# Reviewing a nanobody against hypoxanthine phosphoribosyltransferase

## The starting design

The starting design is a nanobody (VHH) of 113 residues, modelled against a bacterial hypoxanthine phosphoribosyltransferase, an enzyme of purine salvage. Every structure and binding outcome here comes from computation rather than measurement.

Target: MSQFLKKNLTKIISVNAINRRVDEIAYDMNSRYRSKSPLVIGVLNGSFIFFADLVRALNIDIEISFIKARSYIGKQKSGIIKFDFFNFDKIKGKDIIIVEDIIDTGSTVSEIRNKMINKANSVAIVALLLKPKKAKVNFEIDWVGFEIPDEFVVGYGLDYDQKFRNLKGIYQRI

Starting nanobody: EVQLVESGGGVVQPGGSLRLSCVASRIGYRLFVMAWYRQTPGNQRDWLATILSGGTAFYADSVKGRFTVSRDNAKNTVYLQMNSLRPEDTALYYCRDGSRRYWGQGTLVTVSS

A model of the two together, with the target as the first chain:
Amino acid sequence: MSQFLKKNLTKIISVNAINRRVDEIAYDMNSRYRSKSPLVIGVLNGSFIFFADLVRALNIDIEISFIKARSYIGKQKSGIIKFDFFNFDKIKGKDIIIVEDIIDTGSTVSEIRNKMINKANSVAIVALLLKPKKAKVNFEIDWVGFEIPDEFVVGYGLDYDQKFRNLKGIYQRI
Amino acid sequence: EVQLVESGGGVVQPGGSLRLSCVASRIGYRLFVMAWYRQTPGNQRDWLATILSGGTAFYADSVKGRFTVSRDNAKNTVYLQMNSLRPEDTALYYCRDGSRRYWGQGTLVTVSS
């Protein structure tokens, strides 16, 4: 089943370009949070590789946690987002960094931010990928790895049907 | 503080060309992944192109083939070459730091007969 998609993928961002970009983002993060101990929150599942590489590139004191977003199961109510693995009561007074793999429409990251912005000391968002033509957010995304066209992509944690997450680079369908 | 400084805008006839430049205001601030956007009054900013530190570029469909983004890392400068300009390209043009902390003042491009 996944063999059809493998035949029709082309690499658009190499693993070396991603590694360089992670280091560039981390360099700026280390400076911005130099005297702080932020809580870095990975949005599962897709961000797990980007999250791991990013936090290992940071040389400030951090805490880490994860949040999983899932759509409400109901054919007509897909706009409701539920969250697992995270206690929103634990963010009071903290500097928060939300780590996303890709911001498409921005619905998930917006909902997470909305639950945090009035409790946390600060909330920043880092996304490896942004589709700027599709994004419908009314706040700034603090770090973007790469702005890309509105194309279907897999690899480096991004999936199709849970496949291809382990590809080293980022690929789009031909 | 650091500001991104766009230049090279102006008034040009349809079919004409302009080259925009983007630099940082502070010596020693390095430009990494950079993007170009444009904005018309009352509208959201439109993404146009992204250039990676190594020079690889991505383009929005609306400008692909007419616009070329490039960089000179020795000069710490990013460029947008705009060819075959049309009246709908009239806008305020911005470069954007990939860390999104630094946002330029913009340079105005007017395409009119």

Numbering runs sequentially along each chain, with no antibody scheme.

The nanobody spans a target helix carrying Arg20, Arg21, Glu24 and Asp28, and a loop running from Glu140 to Pro149. CDR1 and CDR2 meet the helix and the target's Phe146, while CDR2 also reaches the target strand at Ile12 and Ile13. The framework contributes Tyr37 and Trp47, both near the target's Glu147. CDR3 lies along the loop and forms salt bridges with the target's Glu140, Glu147 and Asp28.

## G98W and R101G

Together, the CDR3 mutations G98W and R101G send computed binding sharply down. In the starting design, the binder's Gly98 makes a backbone-to-backbone hydrogen bond with the target's Val144, and Arg101 pairs with the target's Asp28. The candidate cannot be placed reliably. Tryptophan may crowd the loop, but the missing charge could also matter.

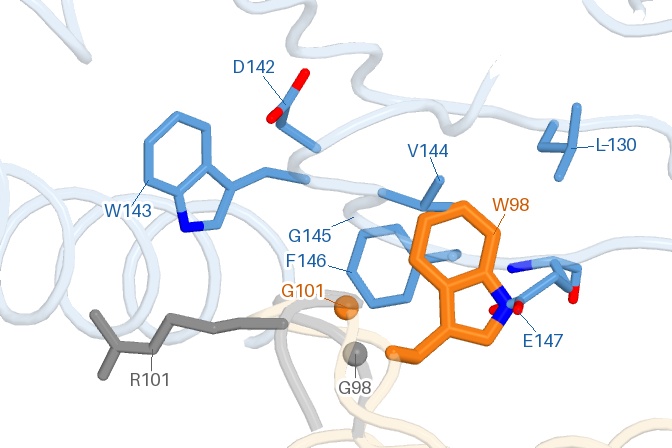
G98W and R101G laid onto the earlier pose near target Val144 and Glu147, with old side chains gray, new ones orange and target residues blue. Here and below, any dashes link polar atoms that lie close in one sampled model; the description keeps to bonds found in a majority of the models.

## F58N

F58N, in CDR2, is predicted to destabilize the complex severely. The binder's Phe58 covers a hydrophobic patch formed by the target's Ile12, Ile13, Ile148 and Pro149. With asparagine, no dependable pose emerges, probably because a small polar amide is a poor partner for these nonpolar side chains.

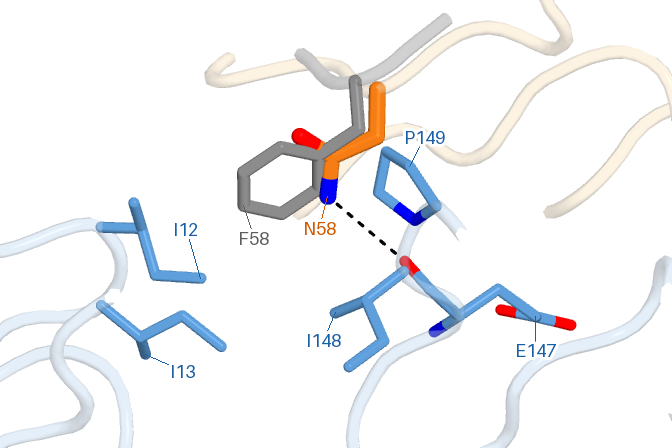
F58N beside target Ile12, Ile13, Ile148 and Pro149.

## R100Y and R101T

With R100Y and R101T in CDR3, the nanobody is far less likely to bind, by the model. The binder's Arg100 originally hydrogen-bonds to the target's Ile141 backbone, rests against Val144 and pairs with Glu147. Removing it along with Arg101 strips positive charge from a loop facing acidic residues. The pose becomes uncertain, and the two effects cannot be separated.

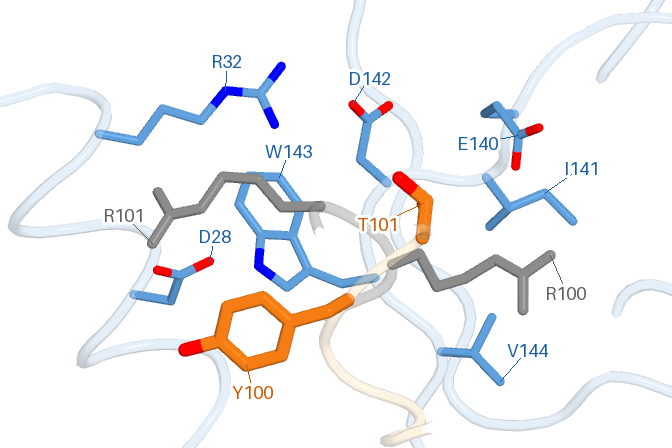
R100Y and R101T near target Asp28, Ile141 and Val144.

## F58L and R100S

Computed binding goes up with F58L and R100S. The binder's Leu58 only grazes the target's Ile12, Glu147 and Ile148, and Ser100 trades the arginine's interactions for a faint touch on the target's Asp142. Meanwhile, the binder's Arg101 gains a salt bridge to Asp142.

Thinner contacts do not readily explain a gain, though leucine keeps position 58 nonpolar and serine may let CDR3 settle differently. Both mutations carry forward in the best design so far.

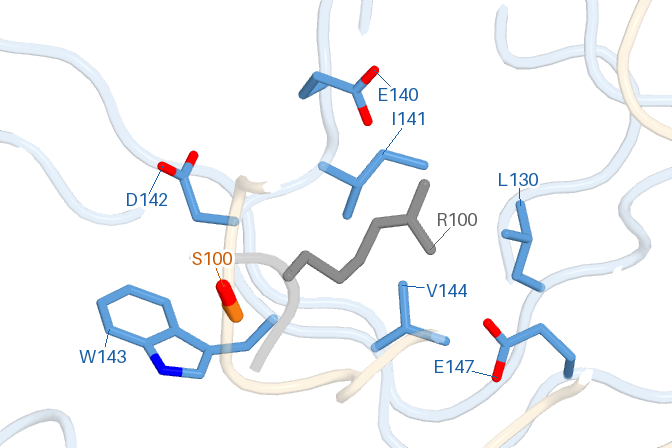
R100S near target Ile141, Asp142, Val144 and Glu147.

## G98N

G98N is predicted to diminish binding greatly. The binder's Asn98 keeps the backbone hydrogen bond to the target's Val144, leans against that residue and adds a hydrogen bond to Glu147. These contacts do not account for the loss. Glycine may allow a backbone shape or close approach that a side chain strains.

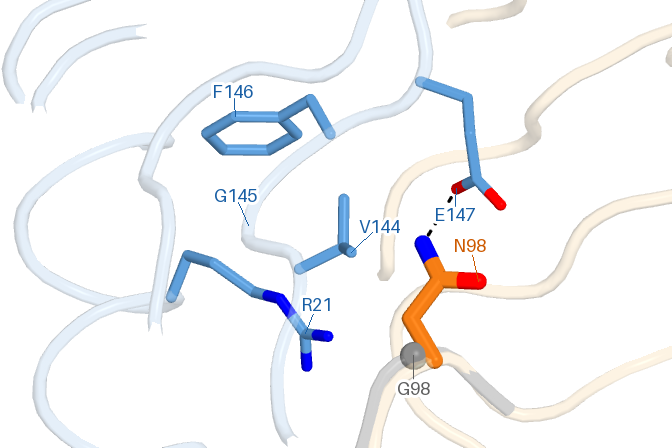
G98N beside target Arg21, Val144 and Glu147.

## F32A and S53D

Pairing F32A in CDR1 with S53D in CDR2 makes the candidate less likely to bind, by the model. The binder's Phe32 lies against the target's Glu24, which alanine hardly reaches. Ser53 hydrogen-bonds to that glutamate, whereas Asp53 brings a negative charge near it while pairing with the target's Arg20. The new salt bridge apparently cannot offset the repulsion, the lost packing, or both.

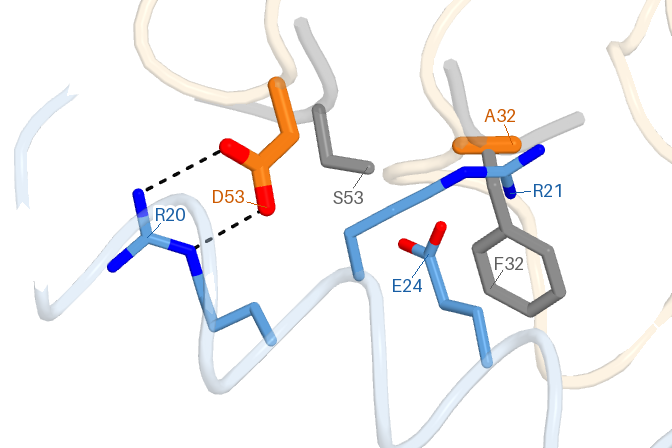
S53D and F32A beside target Arg20, Arg21 and Glu24.

## F32N

On its own, F32N drives computed binding far down. The binder's Asn32 still touches the target's Glu24 and even hydrogen-bonds to it. A broad ring may suit this helix surface better than an amide, which gives up bonds to water on burial, or the ring may help shape CDR1.

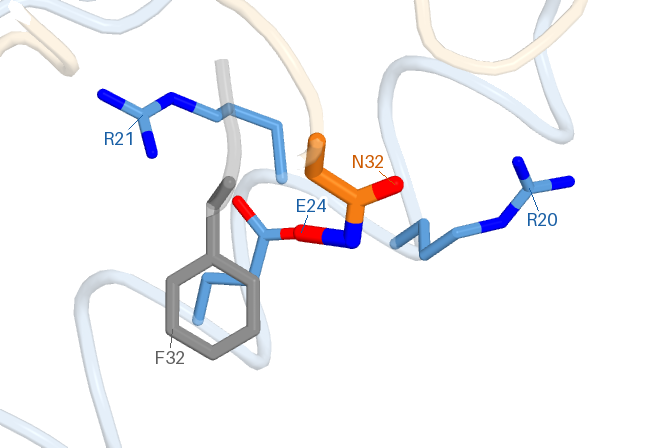
F32N near target Arg20, Arg21 and Glu24.

## T50N

The CDR2 mutation T50N is predicted to destabilize the complex. Both threonine and asparagine hydrogen-bond to the backbone of the target's Glu147, and asparagine adds some packing there. The contacts leave the decline unexplained, although β-branched threonine may better support the nanobody's own strand.

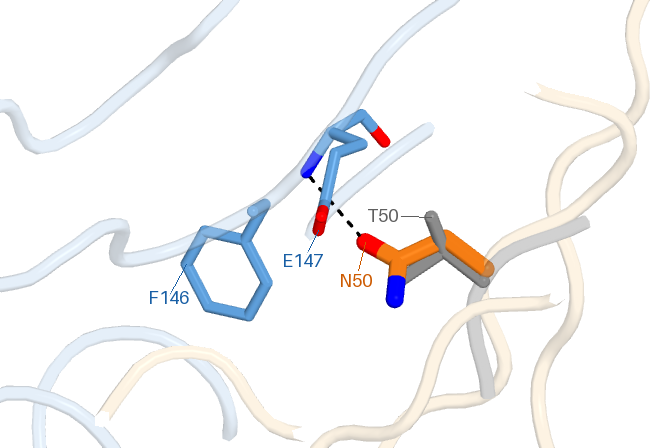
T50N beside target Phe146 and Glu147.

## G98M and S99G

A large fall in computed binding follows G98M and S99G, and the model finds no convincing placement. The binder's Ser99 has only glancing contacts, including the target's Arg21, Asp28 and Trp143. Methionine adds bulk where the binder's Gly98 meets the target's backbone, and a glycine one position along may loosen CDR3 without replacing that close fit.

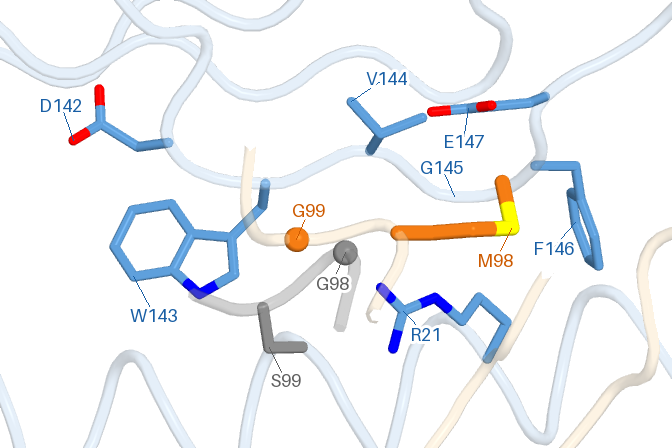
G98M and S99G near target Arg21, Trp143 and Val144.

## F32V and V33R

The CDR1 pair F32V and V33R is predicted to diminish binding. The nanobody shifts to a different pose, where Val32 has no consistent partner. The binder's Val33 sits against the target's Arg21 and Phe146, but Arg33 lies against Val144 with its positive charge near Arg21. Repulsion and the loss of the ring are both plausible causes.

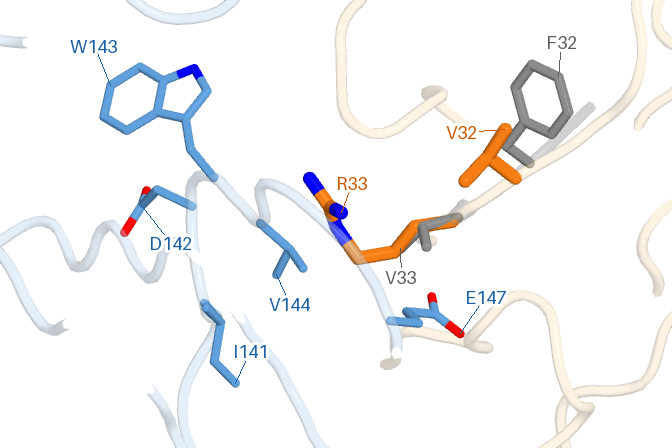
V33R and F32V near target Asp142, Trp143 and Val144, with the old binder laid onto the new pose.

## S53K and R101N

S53K with R101N is predicted to destabilize the complex considerably. The binder's Lys53 gives up serine's hydrogen bond to the target's Glu24 and merely brushes Arg20, another positive residue. The binder's Arg101, though near the target's Arg32, holds a salt bridge to Asp142, while Asn101 makes no lasting contact. Either loss could contribute.

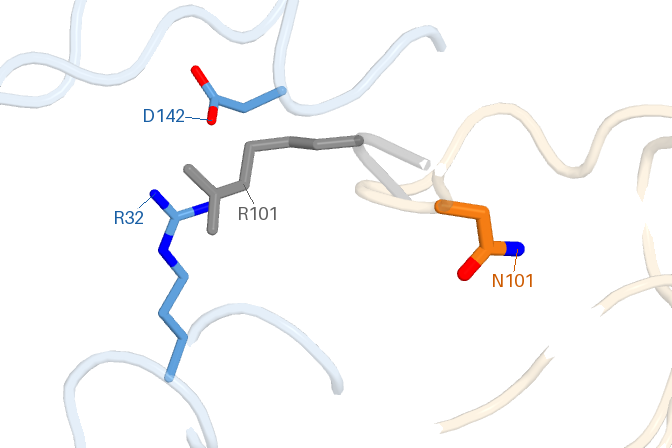
R101N near target Arg32 and Asp142.

## F32P and G98A

By the model, F32P and G98A leave the nanobody much less likely to bind. The binder's Pro32 still meets the target's Glu24. Ala98, however, loses the backbone hydrogen bond to the target's Val144 and only skims the surrounding residues. Even a methyl group may be too much here, though proline could also distort CDR1.

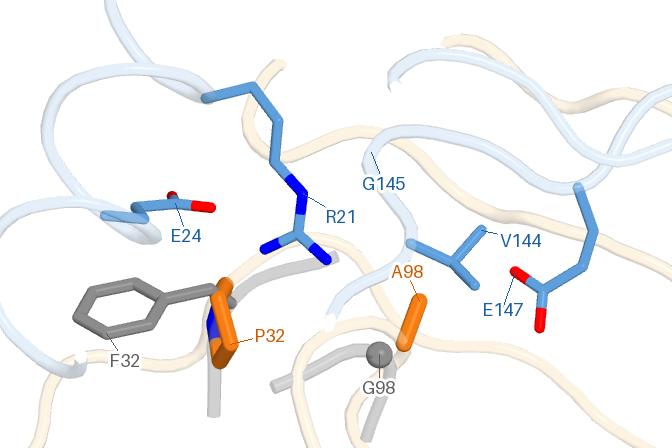
G98A and F32P near target Arg21, Glu24 and Val144.

## L52F and G54D

The CDR2 mutations L52F and G54D are predicted to boost binding. Where the binder's Leu52 meets the target's Phe146, Phe52 also reaches Ile13 and Ala17, probably filling this nonpolar patch more completely. Asp54, like glycine, makes only slight contact with the target's Arg20, but offers a complementary charge. The binder's Ala35 also gains contact with the target's Glu147.

Neither mutation can be credited alone, and both join the best design so far.

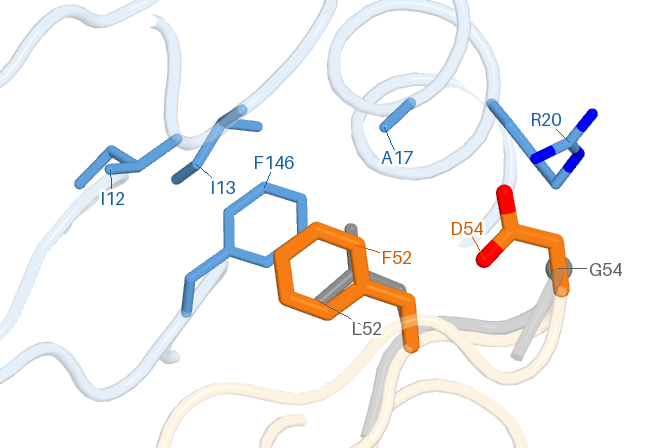
L52F and G54D beside target Ile13, Ala17, Arg20 and Phe146.

## L58V and G98D

Computed binding drops steeply with L58V and G98D, and no trustworthy pose remains. The binder's Leu58 now rests on the target's Ile148, which the shorter valine may struggle to reach. Aspartate replaces the closely fitted Gly98 and would put a negative charge near the target's Glu147. Given G98N, position 98 is a likely cause, but valine is untested alone.

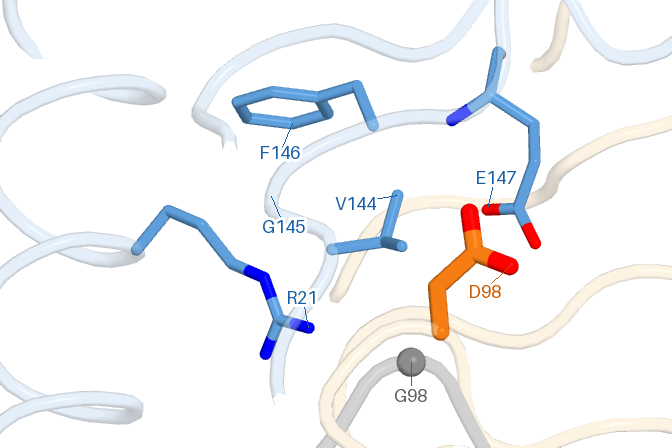
G98D laid onto the earlier pose near target Arg21, Val144 and Glu147.

## S99N

S99N, in CDR3, is predicted to stabilize the complex substantially. The binder's Ser99 is only loosely in touch with the target. Asn99 hydrogen-bonds to the target's Arg21 and the backbone of Glu24, and nestles against Asp28 and Trp143. Its longer side chain, able to donate and accept hydrogen bonds, seems well suited to the gap between helix and loop.

Other binder residues adjust: Phe32 reaches the target's Tyr27, the Gly98 backbone bonds to the target's Arg21, and Arg96 exchanges its salt bridge with the target's Glu140 for a hydrogen bond to the Ile141 backbone. This candidate becomes the best design so far.

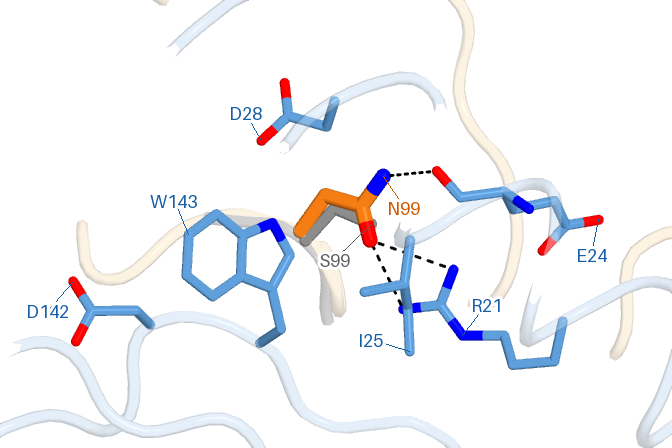
S99N among target Arg21, Glu24, Asp28 and Trp143.

## T50H and D54Q

Introducing T50H and D54Q is predicted to diminish binding markedly, leaving the pose unresolved. In the best design so far, the binder's Thr50 bonds to the target's Glu147 backbone and Asp54 now forms a salt bridge with the target's Arg20. Histidine may be too bulky for the first role, and neutral glutamine cannot supply the charge for the second.

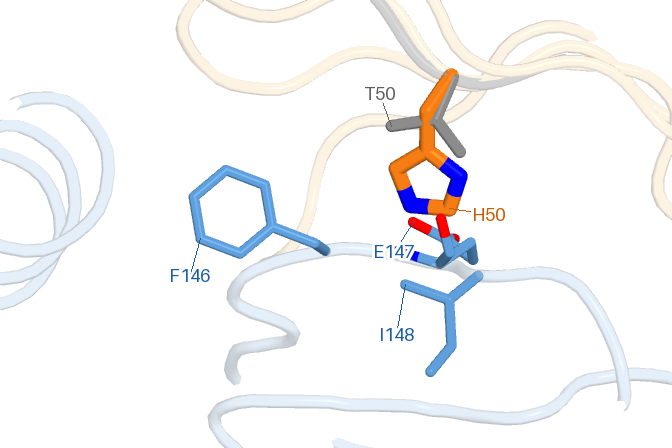
T50H laid onto the earlier pose beside target Phe146, Glu147 and Ile148.

## G98F and R101N

The combination of G98F and R101N is far less likely to bind, by the model, and yields no credible placement. The backbone of the binder's Gly98 bonds to the target's Arg21 and Val144, presumably leaving little room for a ring. Asparagine also removes the charge with which the binder's Arg101, lying along the target's Glu140 and Asp142, pairs with the latter.

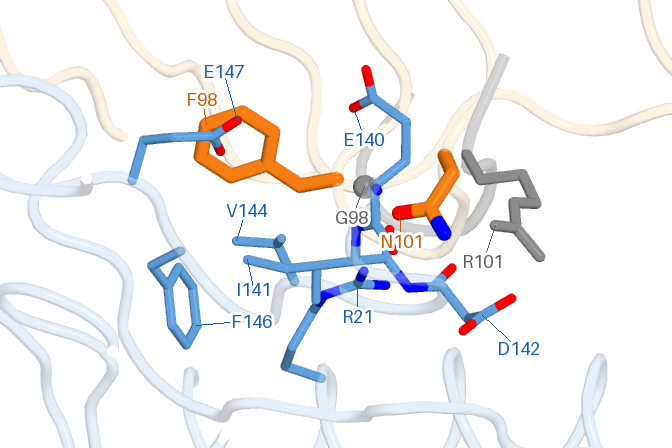
G98F and R101N laid onto the earlier pose near target Arg21, Asp142 and Val144.

## N99S and S100R

N99S and S100R restore the starting CDR3, and computed binding goes down heavily. The binder's Ser99 bonds to the target's Arg21 but lacks asparagine's hold on Glu24, Asp28 and Trp143. Arg100 pairs with the target's Asp28, where serine only skirts Ile141 and Asp142.

The binder's Arg96 swings from the target's Ile141 back to Glu140, and the binder's Ala35 and Asp54 lose their contacts with the target's Glu147 and Arg20. The loss of Asn99 probably explains much of the decline, although Arg100 may contribute.

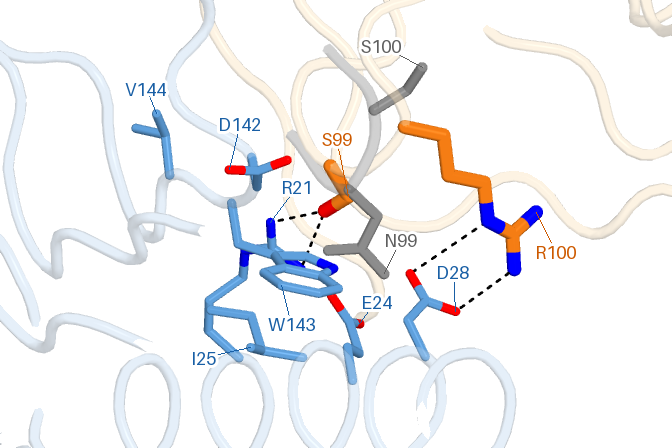
N99S and S100R near target Arg21, Glu24, Asp28 and Trp143.

## The best design overall

The best design carries L52F, G54D, F58L, S99N and R100S. Its interface is modelled with confidence, and its computed binding is far above that of the starting design.

Final nanobody: EVQLVESGGGVVQPGGSLRLSCVASRIGYRLFVMAWYRQTPGNQRDWLATIFSDGTALYADSVKGRFTVSRDNAKNTVYLQMNSLRPEDTALYYCRDGNSRYWGQGTLVTVSS

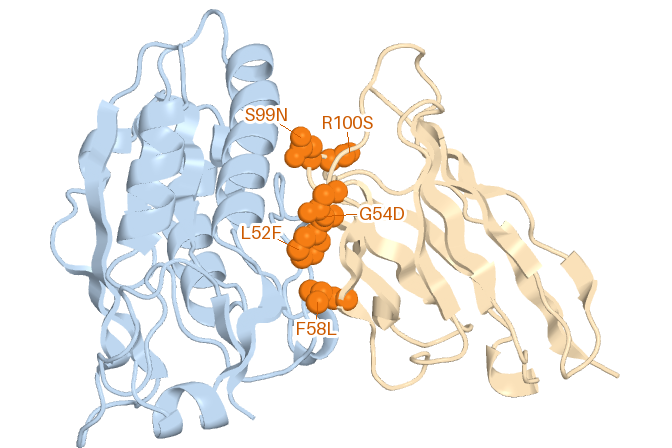
The final complex, with the target pale blue, the binder pale orange and side chains that differ from the start as orange spheres.

## What this target wants

The predictions favor a CDR3 fitted closely between the target's helix and loop. The binder's Gly98 supplies backbone hydrogen bonds to the target's Arg21 and Val144, and Asn99, the clearest single gain, links helix to loop. Small Ser100 accompanies the binder's Arg96 and Arg101, which pair with the target's Glu147 and Asp142. Every candidate lacking Arg101 falls, though each carries another mutation.

They also favor nonpolar side chains on the binder: phenylalanine at 32 against the target's Glu24 and Tyr27, valine at 33 and phenylalanine at 52 around the target's Phe146, and leucine at 58 on the target's Ile148. The binder's Thr50 and Ser53 provide compact hydrogen bonds to the target's Glu147 backbone and Glu24, while Asp54 complements the target's Arg20. Framework residues Tyr37 and Trp47 cover the target's Pro132 and Glu147 but are never varied.

The predictions argue against any side chain at binder position 98, and against asparagine at 32, 50 or 58. Less firmly, they disfavor a charge at 53 or arginine at 33. An added hydrogen bond or salt bridge does not ensure better computed binding here, as several candidates gain one and still decline.